The target is an esterase from Lactobacillales.

Target sequence: MNIHLTGDSLMARYEGCTQPMINEKLKELDRELSITNTAHPGDNTADLLARIKIEILTGKKADKIFILIGTNDLAINKQLTIEQFKDNLVESIKLLCTVYKLNEIYFITPPPVDEQKQRYRTNQIVQEYTLVMKKVVKEEHCNVLDLYQEFINYSQLSVNELLHGMLDDGLHFGQVGYLILARTIAAVL

Starting minibinder sequence: MSERRRKFKEKVRKNQKAYYKLQDLLAAVKEGGGKGIAAVFDFLYKYFDIKNEAEAEEFLEAME

The predicted pose of the binder on its target:
């Protein structure tokens, strides 16, 4: 199976590995998985939309595409409005559908943050944008993976412990967070 | 999107590996209570052409 991963730093980050940690965790679950990862640190939905044709839709079509985005759209210091976020998601889906079937497209919601460490993000704002993404993606007949809820449902650790990573910034999670992300993606392969 | 934010993203896209090494360096400086901060600024200048503290702050926040 061939998958395409894209989005922002949460999908792109190496977290101490020699490649994106999400690639490593997914291959531990399925050794035969072929992964293309085009995620860019710092991307919001406007950045994603601008590169869909030239970076995402060029080359071999994957069997499924997974898009983890929104964490930078909602950040108060660089925020896109809810209307901009919604419009960019709709336009992104429109472009993706020139190559992918709707049921091959998966959007992944932003995870929670540690508000004690984050200057520009609150979980109230994360939830607001998450609800908009889920509504838009459902209305457009694509799939949504609710990573926010997957973090909340992980009963073995507190959410703040799940968010602990090498940067210790309450945003860029570590190995446990990437295991949750990998299991979430793997469940629909 | 500001032209400066776009330029910062371009710098990172051209050398993502250096960007992740920078993040490892930042994490180490934070753990050490700020020791080695000069190495962070030297790295920013060398690999990303970031020339002063104000620009460094803008760069780091834009790429977060």
């Amino acid at each position: 199976m061939n998958i395409h991963l894209t989005g922002d730093s949460l999908m792109a980050r190496y977290e101490g590995c020699t490649q994106p940690m999400i690639n490593e965790k997914l291959k531990e679950l399925d050794r035969e998985l072929s992964i293309t990862n085009t995620a860019h640190p710092g991307d919001n939905t406007a950045d994603l939309l601008a590169r869909i044709k030239i970076e995402i839709l060029t080359g071999k079509k994957a069997d499924k595409i997974f898009i983890l985005i929104g964490t930078n759209d909602l950040a108060i210091n660089k925020q896109l409005t809810i209307e901009q976020f919604k419009d960019n998601l709709v336009e992104s889906i429109k472009l993706l559908c020139t190559v992918y079937k709707l049921n091959e497209i998966y959007f992944i919601t932003p995870p929670p943050v540690d508000e004690q460490k984050q200057r520009y993000r609150t979980n109230q704002i994360v939830q607001e944008y998450t609800l908009v993404m889920k509504k838009v993606v459902k209305e457009e007949h694509c799939n949504v993976l609710d990573l926010y809820q997957e973090f909340i449902n992980y009963s073995q650790l507190s959410v703040n412990e799940l968010l602990h990573g090498m940067l210790d910034d309450g945003l860029h999670f570590g190995q446990v967070g990437y295991l949750i992300l990998a299991r979430t993606i793997a469940a629909v392969l | 999107m500001s032209e400066r934010r776009r330029k910062f993203k371009e710098k990172v896209r051209k050398n993502q590996k250096a960007y992740y090494k920078l993040q490892d360096l930042l994490a180490a400086v934070k753990e050490g209570g700020g020791k080695g901060i000069a190495a962070v600024f030297d790295f920013l200048y060398k690999y990303f052409d970031i020339k002063n503290e104000a620009e460094a702050e803008e760069f780091l926040e834009a790429m977060e």

All structures and effects on binding described here are computed predictions, not laboratory measurements.

## Round 1: Y20Q and M63Y

Binder Tyr20, in helix 2, hydrogen-bonds to the target's Ala12 backbone and rests against its Arg13, Tyr14 and Pro41. Binder Met63, in helix 4, also meets Pro41. Would you expect Y20Q with M63Y to loosen this binder's hold on the target?

Result: Yes, the predicted hold loosens, and the starting design remains the current lead. No reliable bound arrangement emerges, and neither swap can be blamed alone.

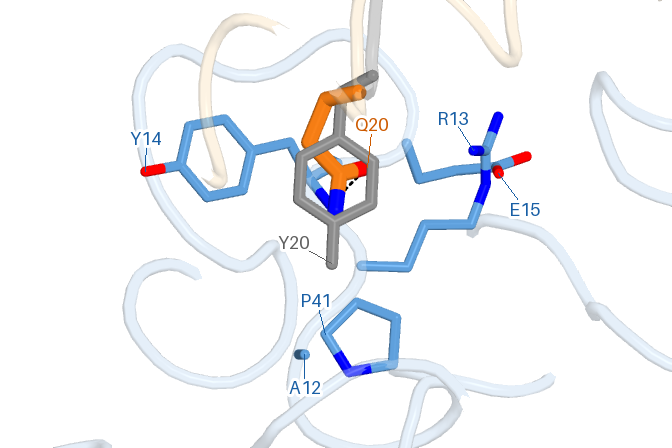
Y20Q near target Ala12, Arg13, Tyr14 and Pro41, with the old side chain gray, the new one orange and target residues blue. Each close-up shows one of several predicted models, with close polar atoms joined by dashes; some don't hold up in repeat predictions, and the text doesn't count them.

## Round 2: A27R

Binder Ala27, in helix 2, grazes target Met166 and Leu167. Will the modelled target be bound less tightly after A27R?

Result: Yes, far less tightly in the prediction, so the swap is dropped. The binder's placement becomes uncertain. A long, charged arginine may fit poorly beside these hydrophobic residues.

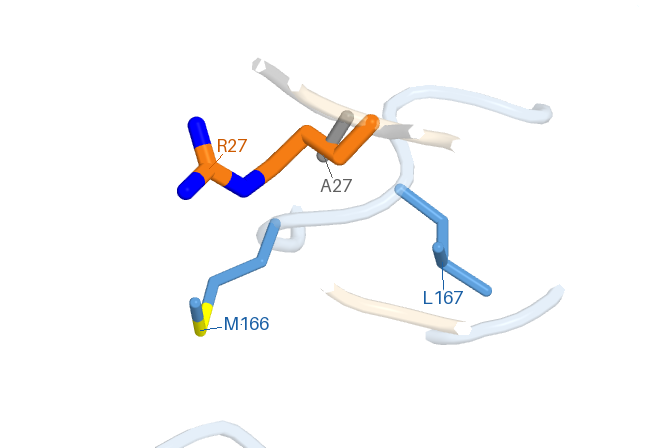
A27R beside target Met166 and Leu167.

## Round 3: Y20E

Y20E puts an acid in place of the binder ring that meets target Ala12, Arg13, Tyr14 and Pro41. Is it likely to hurt the interaction?

Result: Yes, it is predicted to hurt, and Tyr20 stays. Glu20 forms a salt bridge with target Arg13 and hydrogen bonds to the Tyr14 and Glu15 backbones, but leaves Ala12 and Pro41. Binder Lys9 and Gln16 gain hydrogen bonds, while Lys30, Glu61 and Ala62 lose some. The losses may outweigh the new charge pairing.

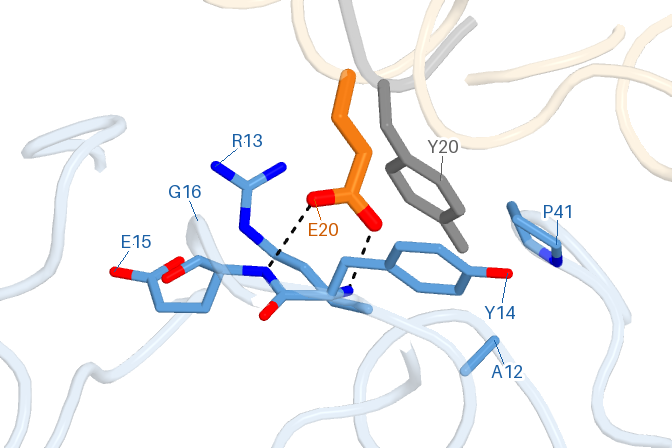
Y20E among target Ala12, Arg13, Tyr14, Glu15 and Pro41.

## Round 4: Q23E

Binder Gln23, in helix 2, hydrogen-bonds to target Arg13 and leans on Leu167. Could Q23E cost the binder some of its predicted grip?

Result: No, the computed grip tightens, and this design becomes the current lead. Glu23 gives up Leu167 but forms a salt bridge with target Arg13, so adding a complementary charge at the same reach probably helps. Elsewhere, the backbones of binder Met63 and Glu64 gain hydrogen bonds to target Gly42 and Ser9, respectively, while binder Ala62 loses its bond to target Lys78.

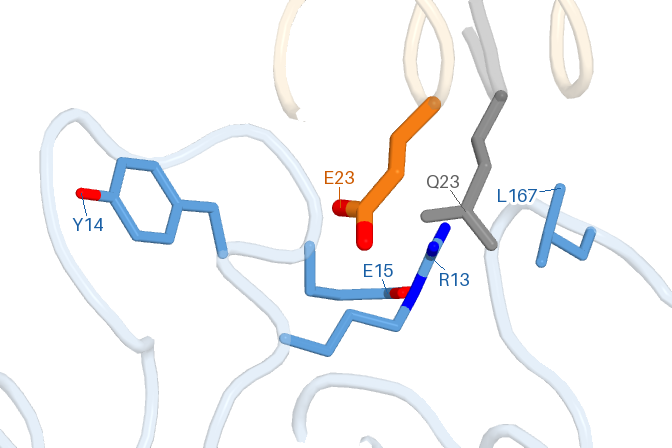
Q23E with target Arg13, Tyr14, Glu15 and Leu167.

## Round 5: R13K and M63F

The binder's own Arg13, in helix 1, lies against target His40 and pairs with Glu55, close to the like-charged Arg51. Binder Met63 contacts target Pro41 and the Gly42 backbone. Would you expect R13K with M63F to loosen the hold?

Result: Yes, the modelled hold loosens greatly, and both swaps are discarded. There is no dependable complex to inspect. Lysine's shorter reach or phenylalanine's rigid bulk could be responsible.

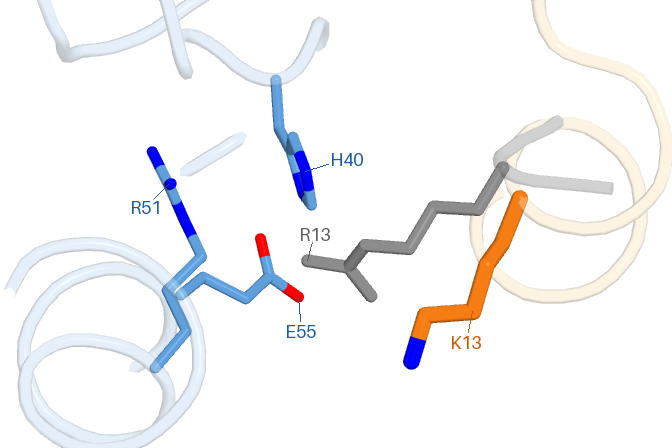
Binder R13K near target His40, Arg51 and Glu55.

## Round 6: E23D and A62G

Binder Glu23 pairs with target Arg13, while Ala62, in binder helix 4, brushes target Gly42 and Lys78. Will predicted binding be less tight after E23D and A62G?

Result: Yes, it is computed to be much less tight, so the current lead stands. The binding geometry is unresolved. Aspartate may be too short, or glycine may destabilize the helix, but this round cannot separate them.

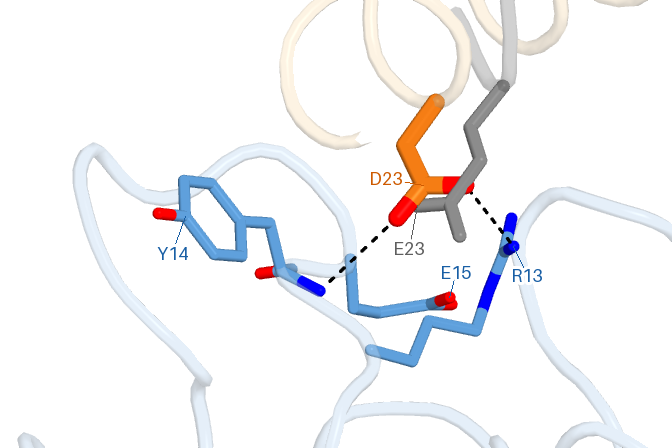
E23D beside target Arg13, Tyr14 and Glu15.

## Round 7: E64Q

Glu64, in the binder's terminal loop, forms a salt bridge with target Arg121, rests on Leu171 and sits near the like-charged Asp169. Its backbone bonds to target Ser9. Is E64Q likely to hurt the interaction?

Result: Yes, the predicted harm is large, and Glu64 is kept. No trustworthy pose remains. Because glutamine is similar in size but neutral, the charge pairing with Arg121 probably matters.

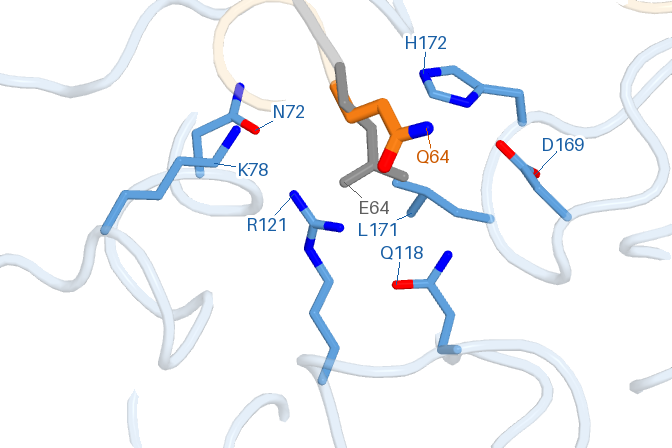
E64Q among target Gln118, Arg121, Asp169 and Leu171.

## Round 8: K9R

Binder Lys9, in helix 1, hydrogen-bonds to the target's Pro41 and Gly42 backbones, pairs with Asp43 and lies against Asp47. Could K9R cost some of the modelled grip?

Result: Yes, the predicted grip loosens sharply, so Lys9 stays. The binder cannot be placed with confidence. With the charge preserved, arginine's broader tip may be what suits this target loop poorly.

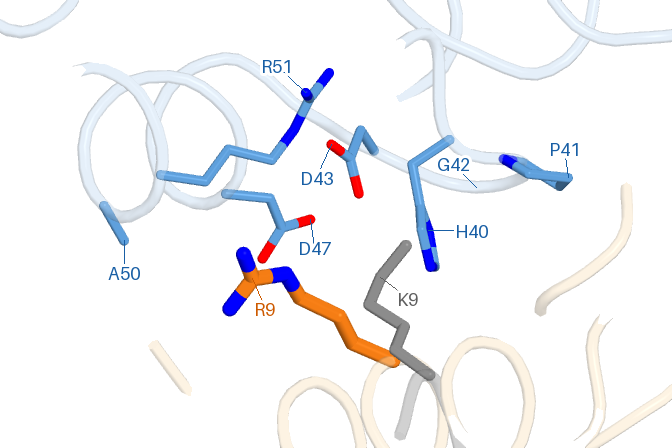
K9R near target Pro41, Gly42, Asp43 and Asp47.

## Round 9: A62D and M63T

Binder Ala62 skims target Gly42 and Lys78, and its neighbor Met63 meets target Pro41 and Gly42. Would you expect A62D with M63T to loosen the hold?

Result: Yes, the computed hold is far looser, and neither swap is kept. No clear pose is available to explain why. Both new residues favor helices less than the old ones, which might unsettle the end of helix 4.

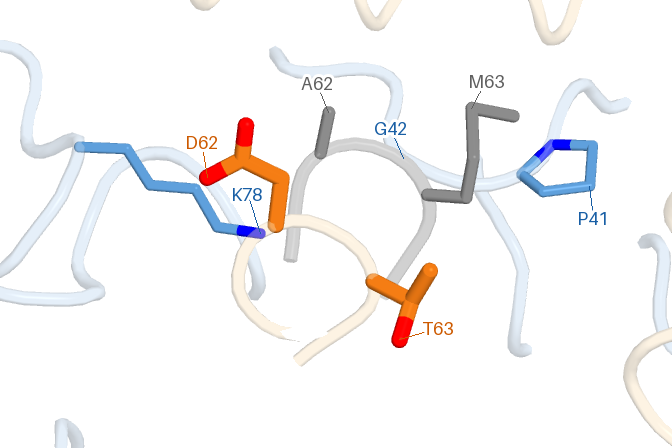
A62D and M63T with target Pro41, Gly42 and Lys78.

## Round 10: K9V and E23L

Binder Lys9 and Glu23 form salt bridges with target Asp43 and Arg13, respectively. Will the modelled target be bound less tightly after K9V and E23L?

Result: No, about equally tightly by prediction, and the current lead is retained. Val9 makes no lasting contact, Leu23 lies against target Arg13, and binder Glu64 gains contact with target His172. Packing may compensate for the lost charges, or one swap may offset the other.

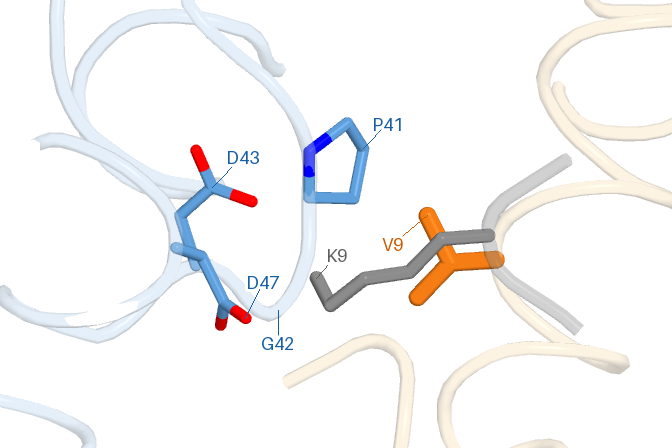
K9V near target Pro41, Gly42, Asp43 and Asp47.

## Round 11: Y20R

In the current lead, binder Tyr20 simply rests against target Tyr14. Is Y20R likely to hurt the interaction?

Result: No, it is predicted to help, and Arg20 joins Glu23 in the current lead. Arginine also rests against Tyr14, so the contacts do not explain the gain. Attraction between its positive charge and the aromatic ring is one possibility.

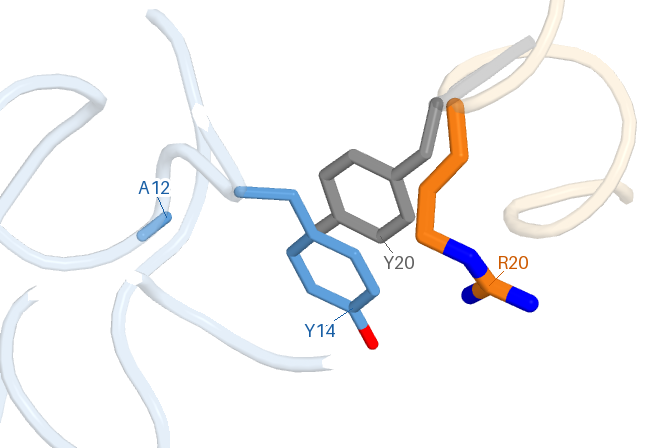
Y20R beside target Ala12 and Tyr14.

## Round 12: Q16P

Binder Gln16, in helix 2, has no persistent contact with the target. Could Q16P cost the binder some predicted grip?

Result: Yes, the modelled grip loosens, and the current lead is unchanged. Pro16 makes no lasting contact either, but binder Glu57 and Glu61 lose their salt bridges to target Arg119. Proline restricts the backbone and may shift how the helices meet the target.

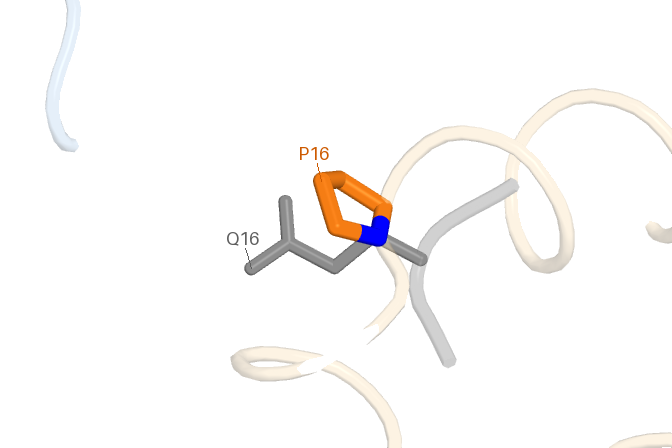
Q16P, with no target residue close enough to be drawn.

## Round 13: R5M and E64Q

Binder Arg5, in helix 1, bonds to the target's Gly42 backbone and pairs with Asp47. Binder Glu64 engages target Ser9, Gln118, Arg121 and Leu171. Would you expect R5M with E64Q to loosen the hold?

Result: Yes, the predicted hold loosens greatly, and both are dropped. Met5 lies against target Lys78, and binder Lys9 switches from target Asp43 to Asp47. Gln64 bonds through its backbone to target Lys78 and Arg121. Its missing salt bridge probably contributes, since E64Q alone fares badly in round 7.

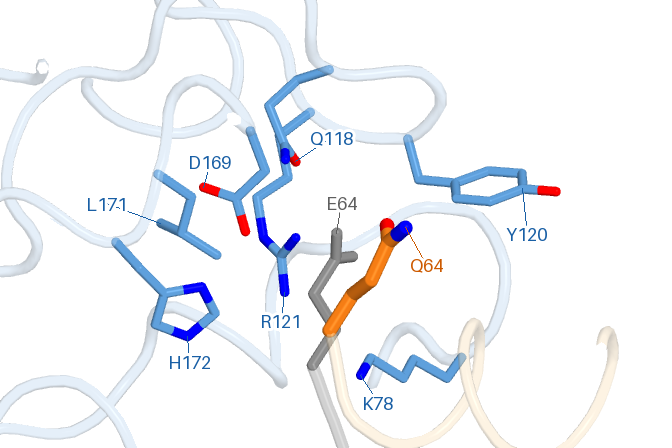
E64Q with target Lys78, Gln118, Arg121 and Leu171.

## Round 14: D24E

Binder Asp24, in helix 2, makes glancing contact with target Gly16. Will computed binding be less tight after D24E?

Result: Yes, it is predicted to be less tight, so Asp24 stays. The longer Glu24 finds no stable partner, and binder Lys30 loses contact with target Asp168. These small changes offer no clear explanation.

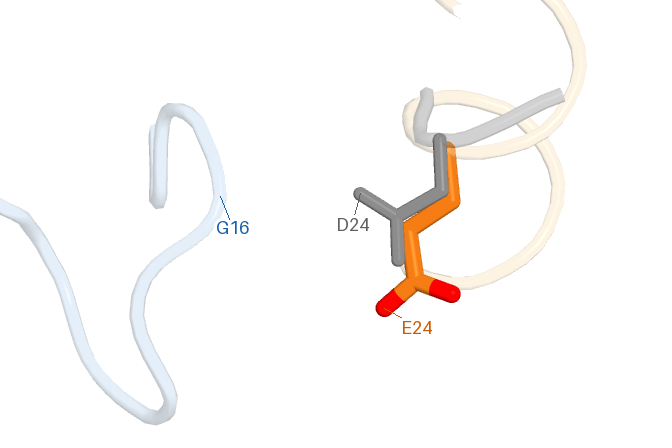
D24E near target Gly16.

## Round 15: R5Q and E64I

Binder Arg5 and Glu64 still pair with target Asp47 and Arg121, respectively. Is removing both charges with R5Q and E64I likely to hurt the interaction?

Result: Yes, the modelled interaction suffers badly, and the current lead stands. Gln5 only grazes target Asn77 and Lys78, while Ile64 bonds through its backbone to target His172. Losing the acid at position 64 is again a plausible cause, though it is not isolated here.

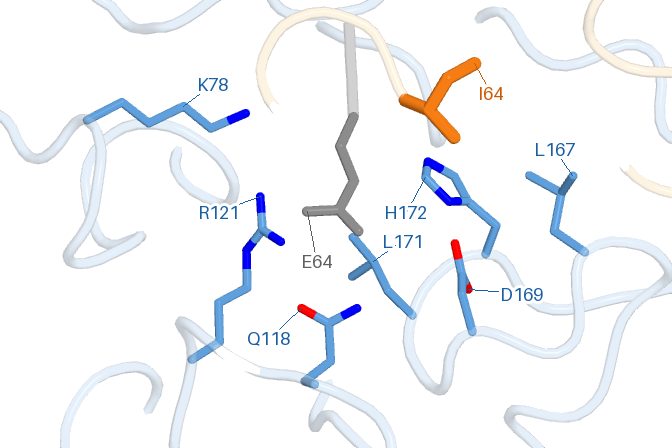
E64I among target Gln118, Arg121, Leu171 and His172.

## Round 16: R5Y and Q16P

Binder Arg5 engages target Gly42 and Asp47, while binder Gln16 has no regular partner. Could R5Y with Q16P cost some of the predicted grip?

Result: No, the computed grip tightens, and both swaps enter the current lead. Tyr5 hydrogen-bonds to target Asn77 and lies against Lys78, a setting that suits a ring with a polar tip. Pro16 still lacks a partner, and binder Lys9 shifts from target Asp43 to Asp47. Since Q16P alone fares worse, tyrosine probably drives the gain, although the swaps may interact.

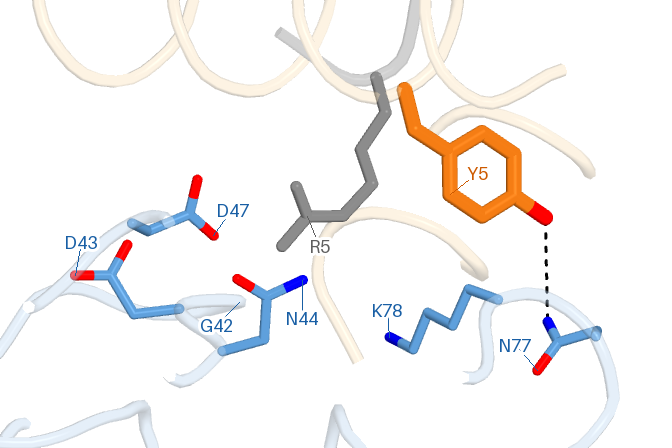
R5Y with target Gly42, Asp47, Asn77 and Lys78.

## What does this target want from a binder?

The best design overall carries R5Y, Q16P, Y20R and Q23E. It has a confidently modelled interface and is predicted to bind far better than the start.

Final sequence: MSERYRKFKEKVRKNPKAYRKLEDLLAAVKEGGGKGIAAVFDFLYKYFDIKNEAEAEEFLEAME

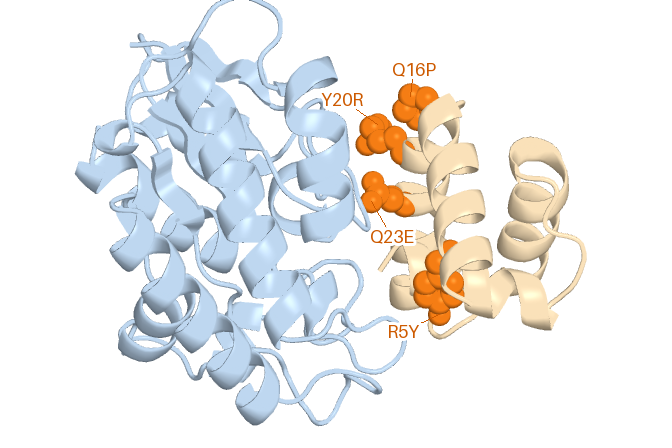
The final complex, with the target pale blue, the binder pale orange and side chains that differ from the start as orange spheres.

The predictions favor glutamates facing the target's arginines: binder Glu64 at Arg121, Glu23 at Arg13, and the unvaried Glu57 and Glu61 at Arg119. They also favor tyrosine at binder position 5 beside target Asn77 and Lys78, and arginine at 20 against target Tyr14. Binder Lys9 suits the target's acidic Asp43 and Asp47 region, though valine there is tolerated together with leucine at 23. Small Ala27 and flexible Met63 on the binder supply hydrophobic contact with target Met166 and Pro41, respectively.

The predictions argue against neutralizing binder position 64, arginine at 9 or 27, glutamate at 20 or 24, and proline at 16 on its own. Changes at 13, 62 and 63, and aspartate at 23, also fare poorly, but they appear only in paired swaps, so their individual costs remain uncertain.